The target was a thioredoxin family protein from Thermodesulfobacteriota.

Target sequence: MKIEVLGSGCKKCEELYENTKTALFELQKDIILEKISDVNYIAKMGVFMTPALVINGNVVSVGKSLSKDEIKTKILEYSKNE

Starting nanobody, numbered sequentially along the chain: QVQLVESGGGLVQAGGSLRLSCAASERLSRLEPMGWFRQAPGKEREFVAAIRLSDGTTDYADSVKGRFTISRDNNKNTISLQMNSLKPEDTAVYYCAARLPSPDPDRPNLKIHWGQGTQVTVSS

This is the structural model for those sequences.
């Protein structure tokens, strides 16, 4: 499973990143989480508003900070595809 | 390497209390988050409580809310789990867990470090 948080340096971006780390800890997931700030990469993913959460190449949220529990739900939903 | 050592487990009657402690080989400021998990025989290990050491935010599994309290002691370099109103269903091996922050904040190592566990047995 590959999880990416697109965007950095804004309040919502940092909140999404921290909430994602907490969600993964509570789910007991030993995975690599990437924080991506490269604007060319973000644009190639079709994301025009940060932050974004990407799970296994799927953009699952754009332009908002999800709660820890919302992120846990998304991770569990998309972990079935791996 | 981070080492986590649990203590404070034991046998207690239902309705009683125990306090678990977890000593870390790294300073608590270098561990984020820390928490407690438990595993009863024949069951999967489950989340119990966590503390985000950067801001003190705590979270609890629904089954322990109002009965268990996670706390930190920077002077002793420990976290603790105060367990009140214990039930036989709380019988499990309790594990301390933590993550080290990555030297590269954009690529954190999310590997969870586990203690050896401490047995908690609640008799009826």

All structures and binding effects described here were computed, and none was measured.

The first variant made P33K+R107Y in the binder. P33, in CDR1, had rested against target F25, and R107, in CDR3, had formed a salt bridge with target E34. Together the mutations were predicted to strengthen binding greatly, and this became the running best. K33 kept the F25 contact and added a hydrogen bond to target T22, while Y107 lay against E34. Binder I112 lost a backbone hydrogen bond to target D30. Lysine's long stem and polar tip plausibly suited a spot with both an aromatic ring and a hydroxyl, but neither mutation could be credited alone.

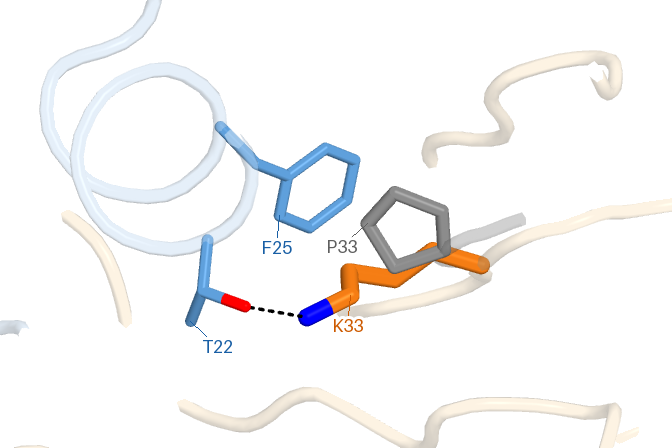
P33K beside target T22 and F25, with the old side chain gray, the new one orange and target residues blue. In every panel, a dashed line is a polar contact in that particular model; some don't hold up in repeat predictions, and the text doesn't count them.

K33D+D106N changed that lysine, with its T22 and F25 contacts, and CDR3 residue D106, whose backbone paired with that of target K35. The pair seemed, by prediction, to hurt binding badly and was dropped. The binder adopted a different pose, with D33 against target F48 and M49, and N106 making a backbone hydrogen bond to target K74. A short, acidic side chain may have been a poor substitute for lysine near the target's acidic helix, though D106N could also have contributed.

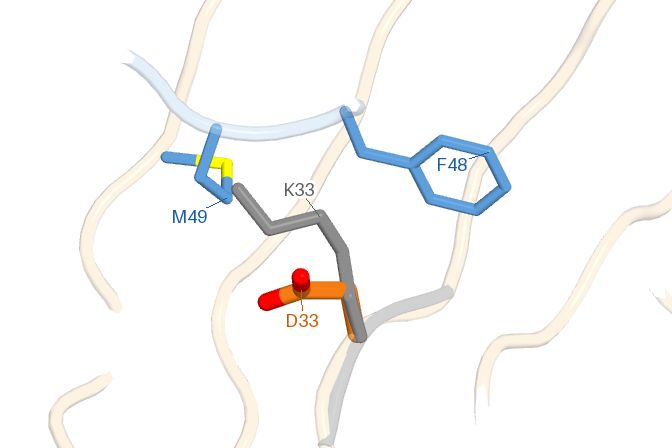
K33D with target F48 and M49, the earlier binder overlaid on the variant's pose.

G35P replaced a CDR1 glycine that only grazed target F25. With it in place, predicted binding fell steeply. The variant could not be placed reliably on the target, perhaps because proline adds bulk and restricts the backbone where glycine does neither.

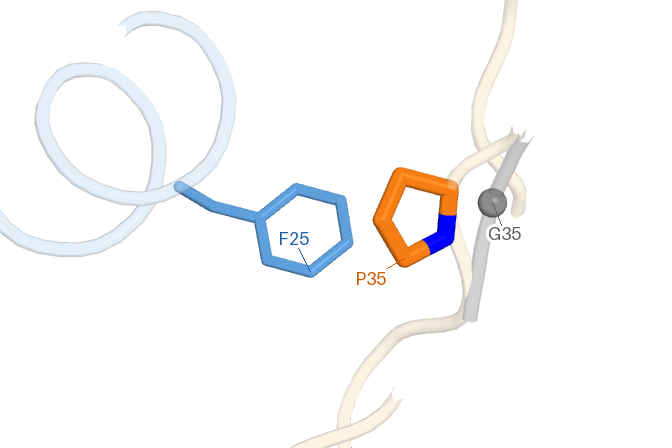
G35P near target F25, overlaid on the running best's pose.

G35L+K111R changed the same glycine and a CDR3 lysine that just brushed target D30. Against the running best, it likely lost on predicted binding by a wide margin. No dependable pose emerged. K111R preserved the charge, so crowding by leucine was the more natural suspect, although the two were not separated.

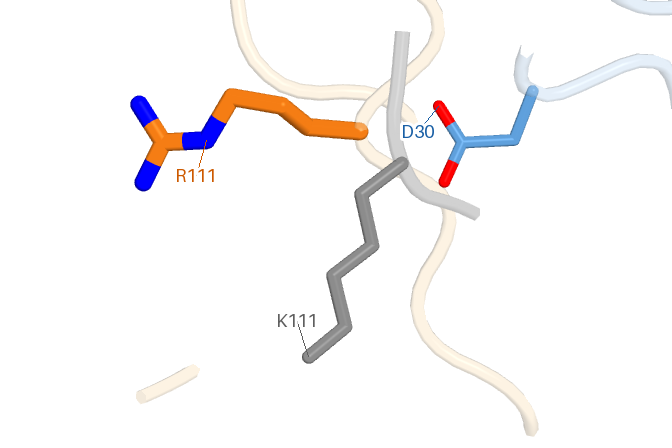
K111R near target D30, overlaid on the running best's pose.

A98P+L110A lay in CDR3, where A98 had marginal contact with target F25 and L110 nestled against target L24 and L33. Predicted affinity worsened sharply, and the binding geometry became uncertain. Alanine may have left a hydrophobic gap, proline may have distorted the base of the loop, or both.

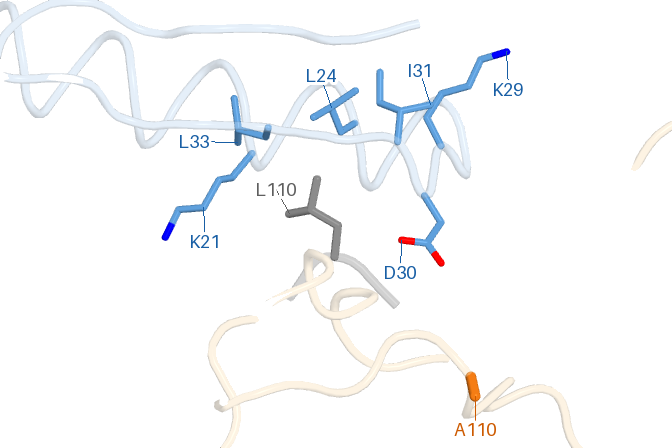
L110A among target K21, L24, I31 and L33, overlaid on the running best's pose.

G35S put a small polar side chain on the binder glycine at the edge of target F25. A binder carrying it was expected to lose much of its affinity. The model settled on no trustworthy complex, suggesting that even serine was too large, or that the backbone needed glycine's freedom.

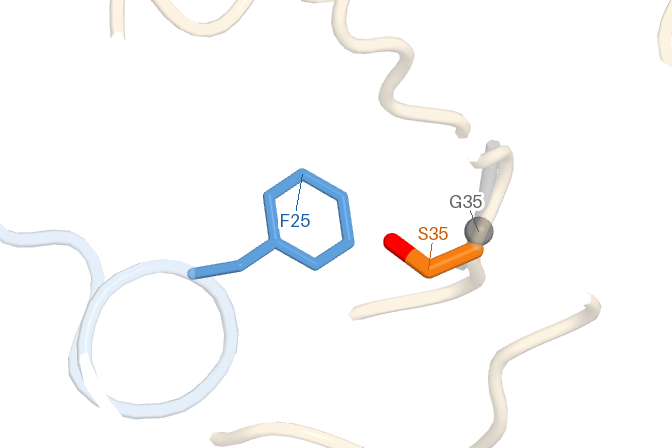
G35S near target F25.

K33Y+G35K altered both the binder lysine touching target T22 and F25 and the nearby glycine. It was predicted to weaken binding greatly, and its position on the target was unresolved. Since replacing G35 alone had been enough to do this, the variant said little about tyrosine at 33.

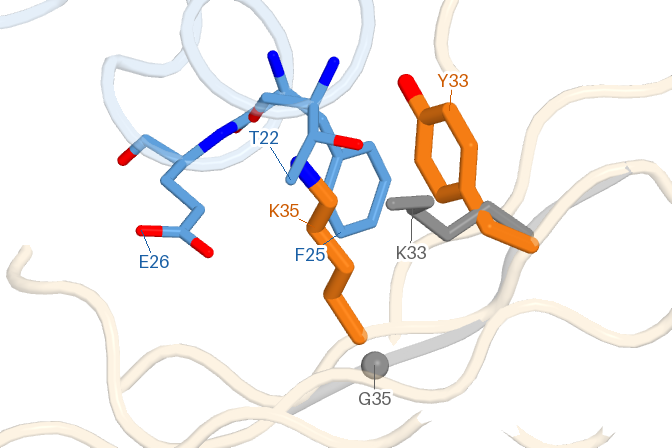
K33Y+G35K with target T22, F25 and E26, overlaid on the running best's pose.

In P105Y+I112V, both positions belonged to CDR3. The P105 backbone had hydrogen-bonded to target Y17, and I112 had leaned on target F25 and Q28. The pair appeared to hurt computed binding severely, leaving no credible pose. Losing proline could have loosened the loop, and the shorter valine could have covered F25 less well.

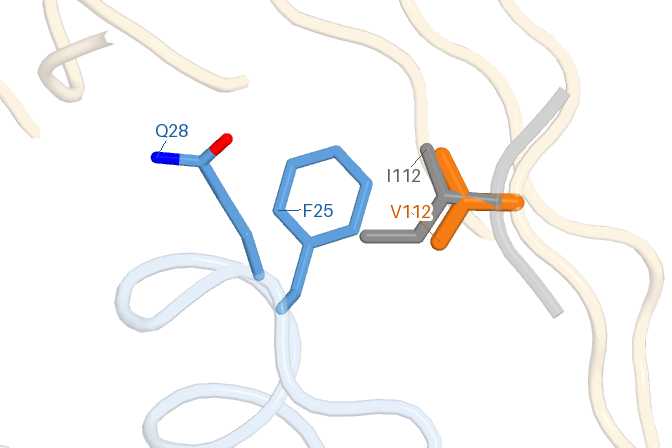
I112V with target F25 and Q28, overlaid on the running best's pose.

G35F introduced an aromatic ring where the binder's glycine had scarcely reached target F25. With this mutation, predicted binding dropped a long way. There was no reliable complex in which to look for ring stacking. As with the other replacements, the likeliest reading was that position 35 could not accommodate a side chain.

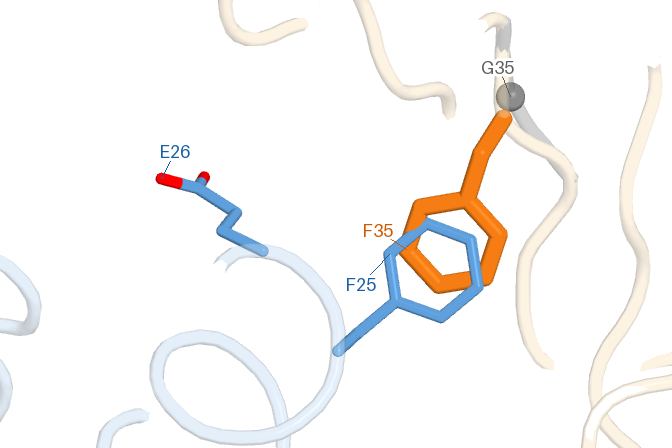
G35F near target F25 and E26, overlaid on the running best's pose.

A50I+Y107K changed CDR2 residue A50, which touched target F25, and Y107, which lay against target E34. It roughly tied the running best on predicted binding and was not kept. I50 reached both F25 and E26, while K107 stayed against E34 without forming a salt bridge. Binder R52 gained a salt bridge to target E18 and L110 gained contact with target I31, but K33 exchanged its T22 hydrogen bond for simple packing. Either both mutations were tolerated or their effects cancelled.

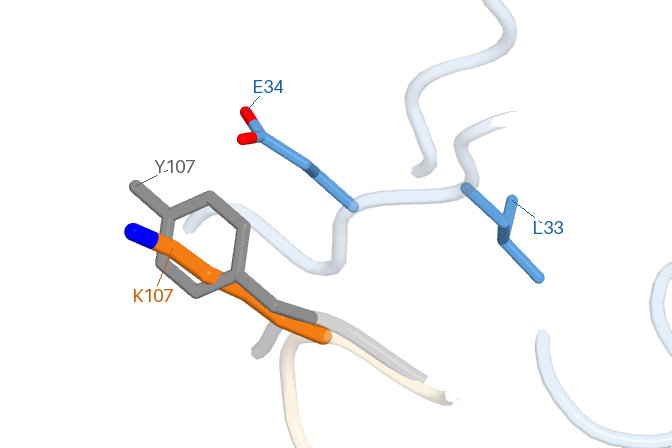
Y107K beside target L33 and E34.

E32N neutralized a CDR1 glutamate that sat close to the like charge of target E18. Predicted affinity worsened greatly, and no convincing pose remained. Relieving repulsion would ordinarily help, so that contact did not explain the result. The glutamate may have mattered for the loop's shape or for attraction to nearby target K21.

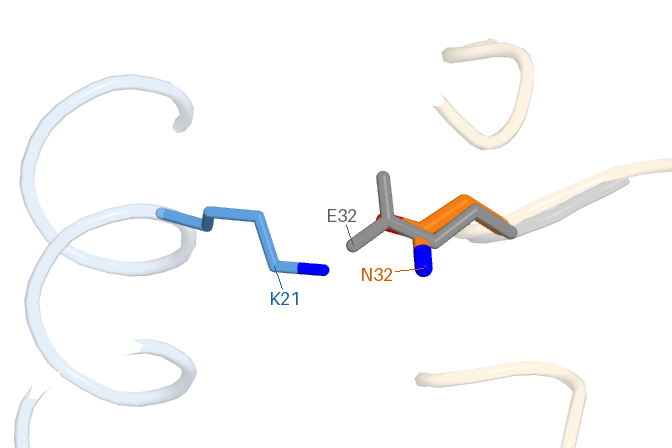
E32N near target K21, overlaid on the running best's pose.

A50M lengthened the binder's small CDR2 side chain facing target F25. Affinity was expected to rise with it, and the variant became the running best. M50 still touched F25, probably filling the space beside the ring better with its flexible, nonpolar chain. CDR1 contacts shifted as well: E32 formed a salt bridge with target K21 and K33 formed one with target E18, while the K33 hydrogen bond to T22 gave way to packing. Some of the benefit may therefore have been indirect.

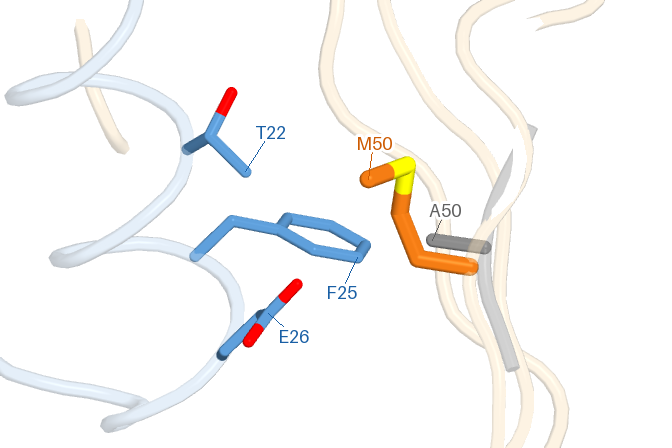
A50M with target T22, F25 and E26.

P108S replaced a CDR3 proline that rested on target Y17 and L33. It was predicted to strengthen binding and joined the running best. S108 hydrogen-bonded to Y17 and paired its backbone with that of L33. Binder L110 gained a backbone pairing with target I31 and D106 a salt bridge with target K35, although P105 lost its bond to Y17. Serine has the backbone NH that proline lacks, which probably helped CDR3 zip along the target's strand.

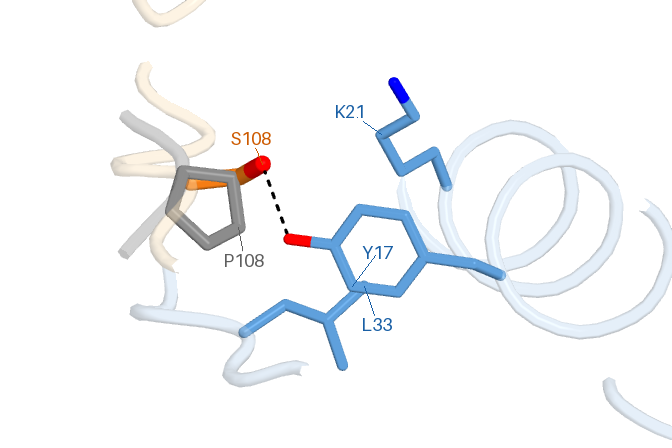
P108S with target Y17, K21 and L33.

Y107F+L110Y changed two residues along that stretch of the binder. Y107 had touched target I32 and E34, while L110 sat among target K21, L24 and L33 and paired its backbone with I31. The combination seemed to hurt predicted binding and was set aside. F107 kept the tyrosine's contacts. Y110 retained K21, L24 and the I31 pairing, reached F25 and hydrogen-bonded to the K21 backbone, but lost L33. The ring may have fitted this hollow less well than leucine, though the missing hydroxyl at 107 could also have mattered.

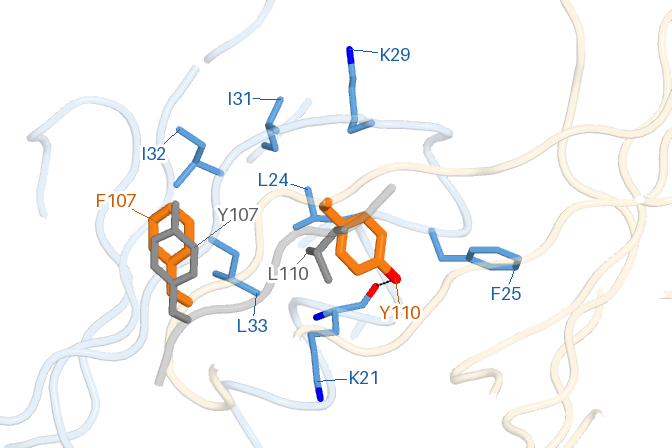
Y107F+L110Y with target K21, L24, F25, I31, I32 and L33.

D106E+L110T changed the same leucine and the binder aspartate that held target K35 through backbone pairing, packing and a salt bridge. With both in place, computed binding fell, and the running best stood. E106 kept only the backbone pairing. T110 touched I31 and hydrogen-bonded to its backbone but no longer reached K21, L24 or L33. Either the lost salt bridge or the reduced hydrophobic contact could have been responsible.

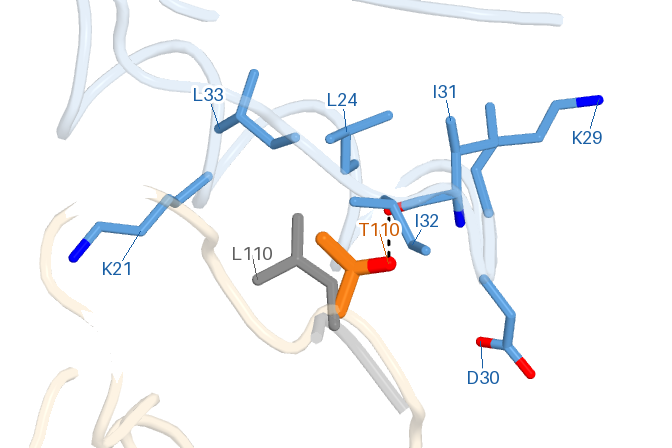
L110T among target K21, L24, I31 and L33.

M34P replaced a CDR1 methionine with only a glancing contact to target F25. Against the running best, it likely lost on predicted binding and was not adopted. P34 made no lasting contact with the target. Binder F37 and D59 lost their packing against target E26 and K68, respectively, while K33, N109 and L110 gained contacts. Methionine here usually points into the nanobody's core, so proline may have disturbed the support for neighboring residues.

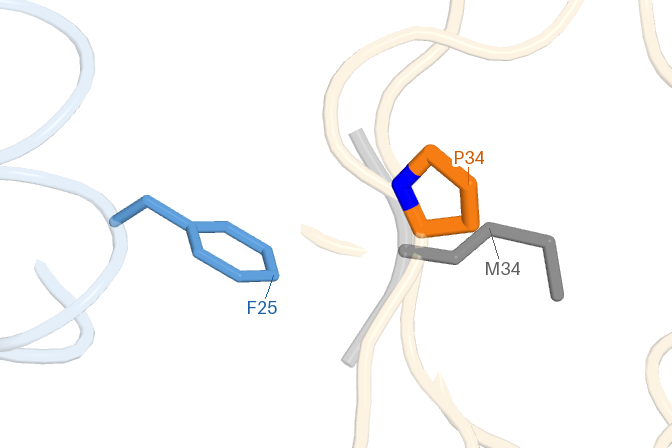
M34P near target F25.

The best design overall carried P33K+A50M+R107Y+P108S. It was predicted to bind far better than the starting nanobody, with a confidently modelled interface.

Final sequence: QVQLVESGGGLVQAGGSLRLSCAASERLSRLEKMGWFRQAPGKEREFVAMIRLSDGTTDYADSVKGRFTISRDNNKNTISLQMNSLKPEDTAVYYCAARLPSPDPDYSNLKIHWGQGTQVTVSS

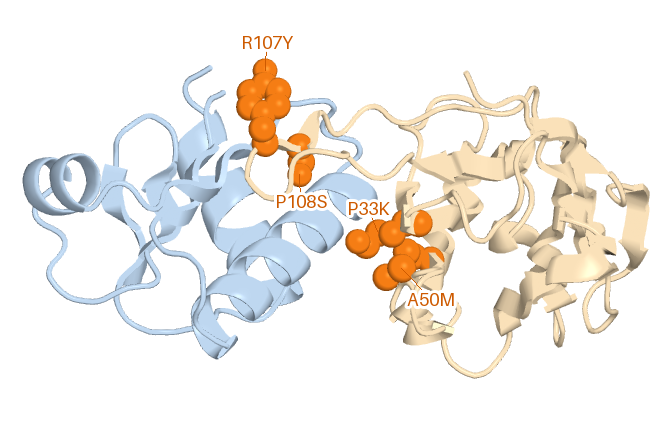
The final complex, with the target pale blue, the binder pale orange and side chains that differ from the start shown as orange spheres.

Overall, the predictions favored a binder that surrounded target F25 with nonpolar surface, supplied by F37, M50, A97, I112 and the stems of K33 and R99. Around this center, binder R45 and W114 held target Q28, and charges were paired: binder K33 and R52 with target E18, binder E32 with target K21, and binder D59 with target K68.

They also favored a CDR3 running along the target's strand from I31 to K35. The preferred arrangement had aspartate at 106 for K35, serine at 108 for its backbone NH and hydroxyl, and leucine at 110 against L24 and L33. Tyrosine at 107 was retained, though its own contribution was never isolated.

The clearest things to avoid, according to the predictions, were replacing binder G35, exchanging E32 for asparagine and putting proline at 34. Every variant that changed L110 or D106 also fared worse, but always with a second mutation present, so those warnings were less certain.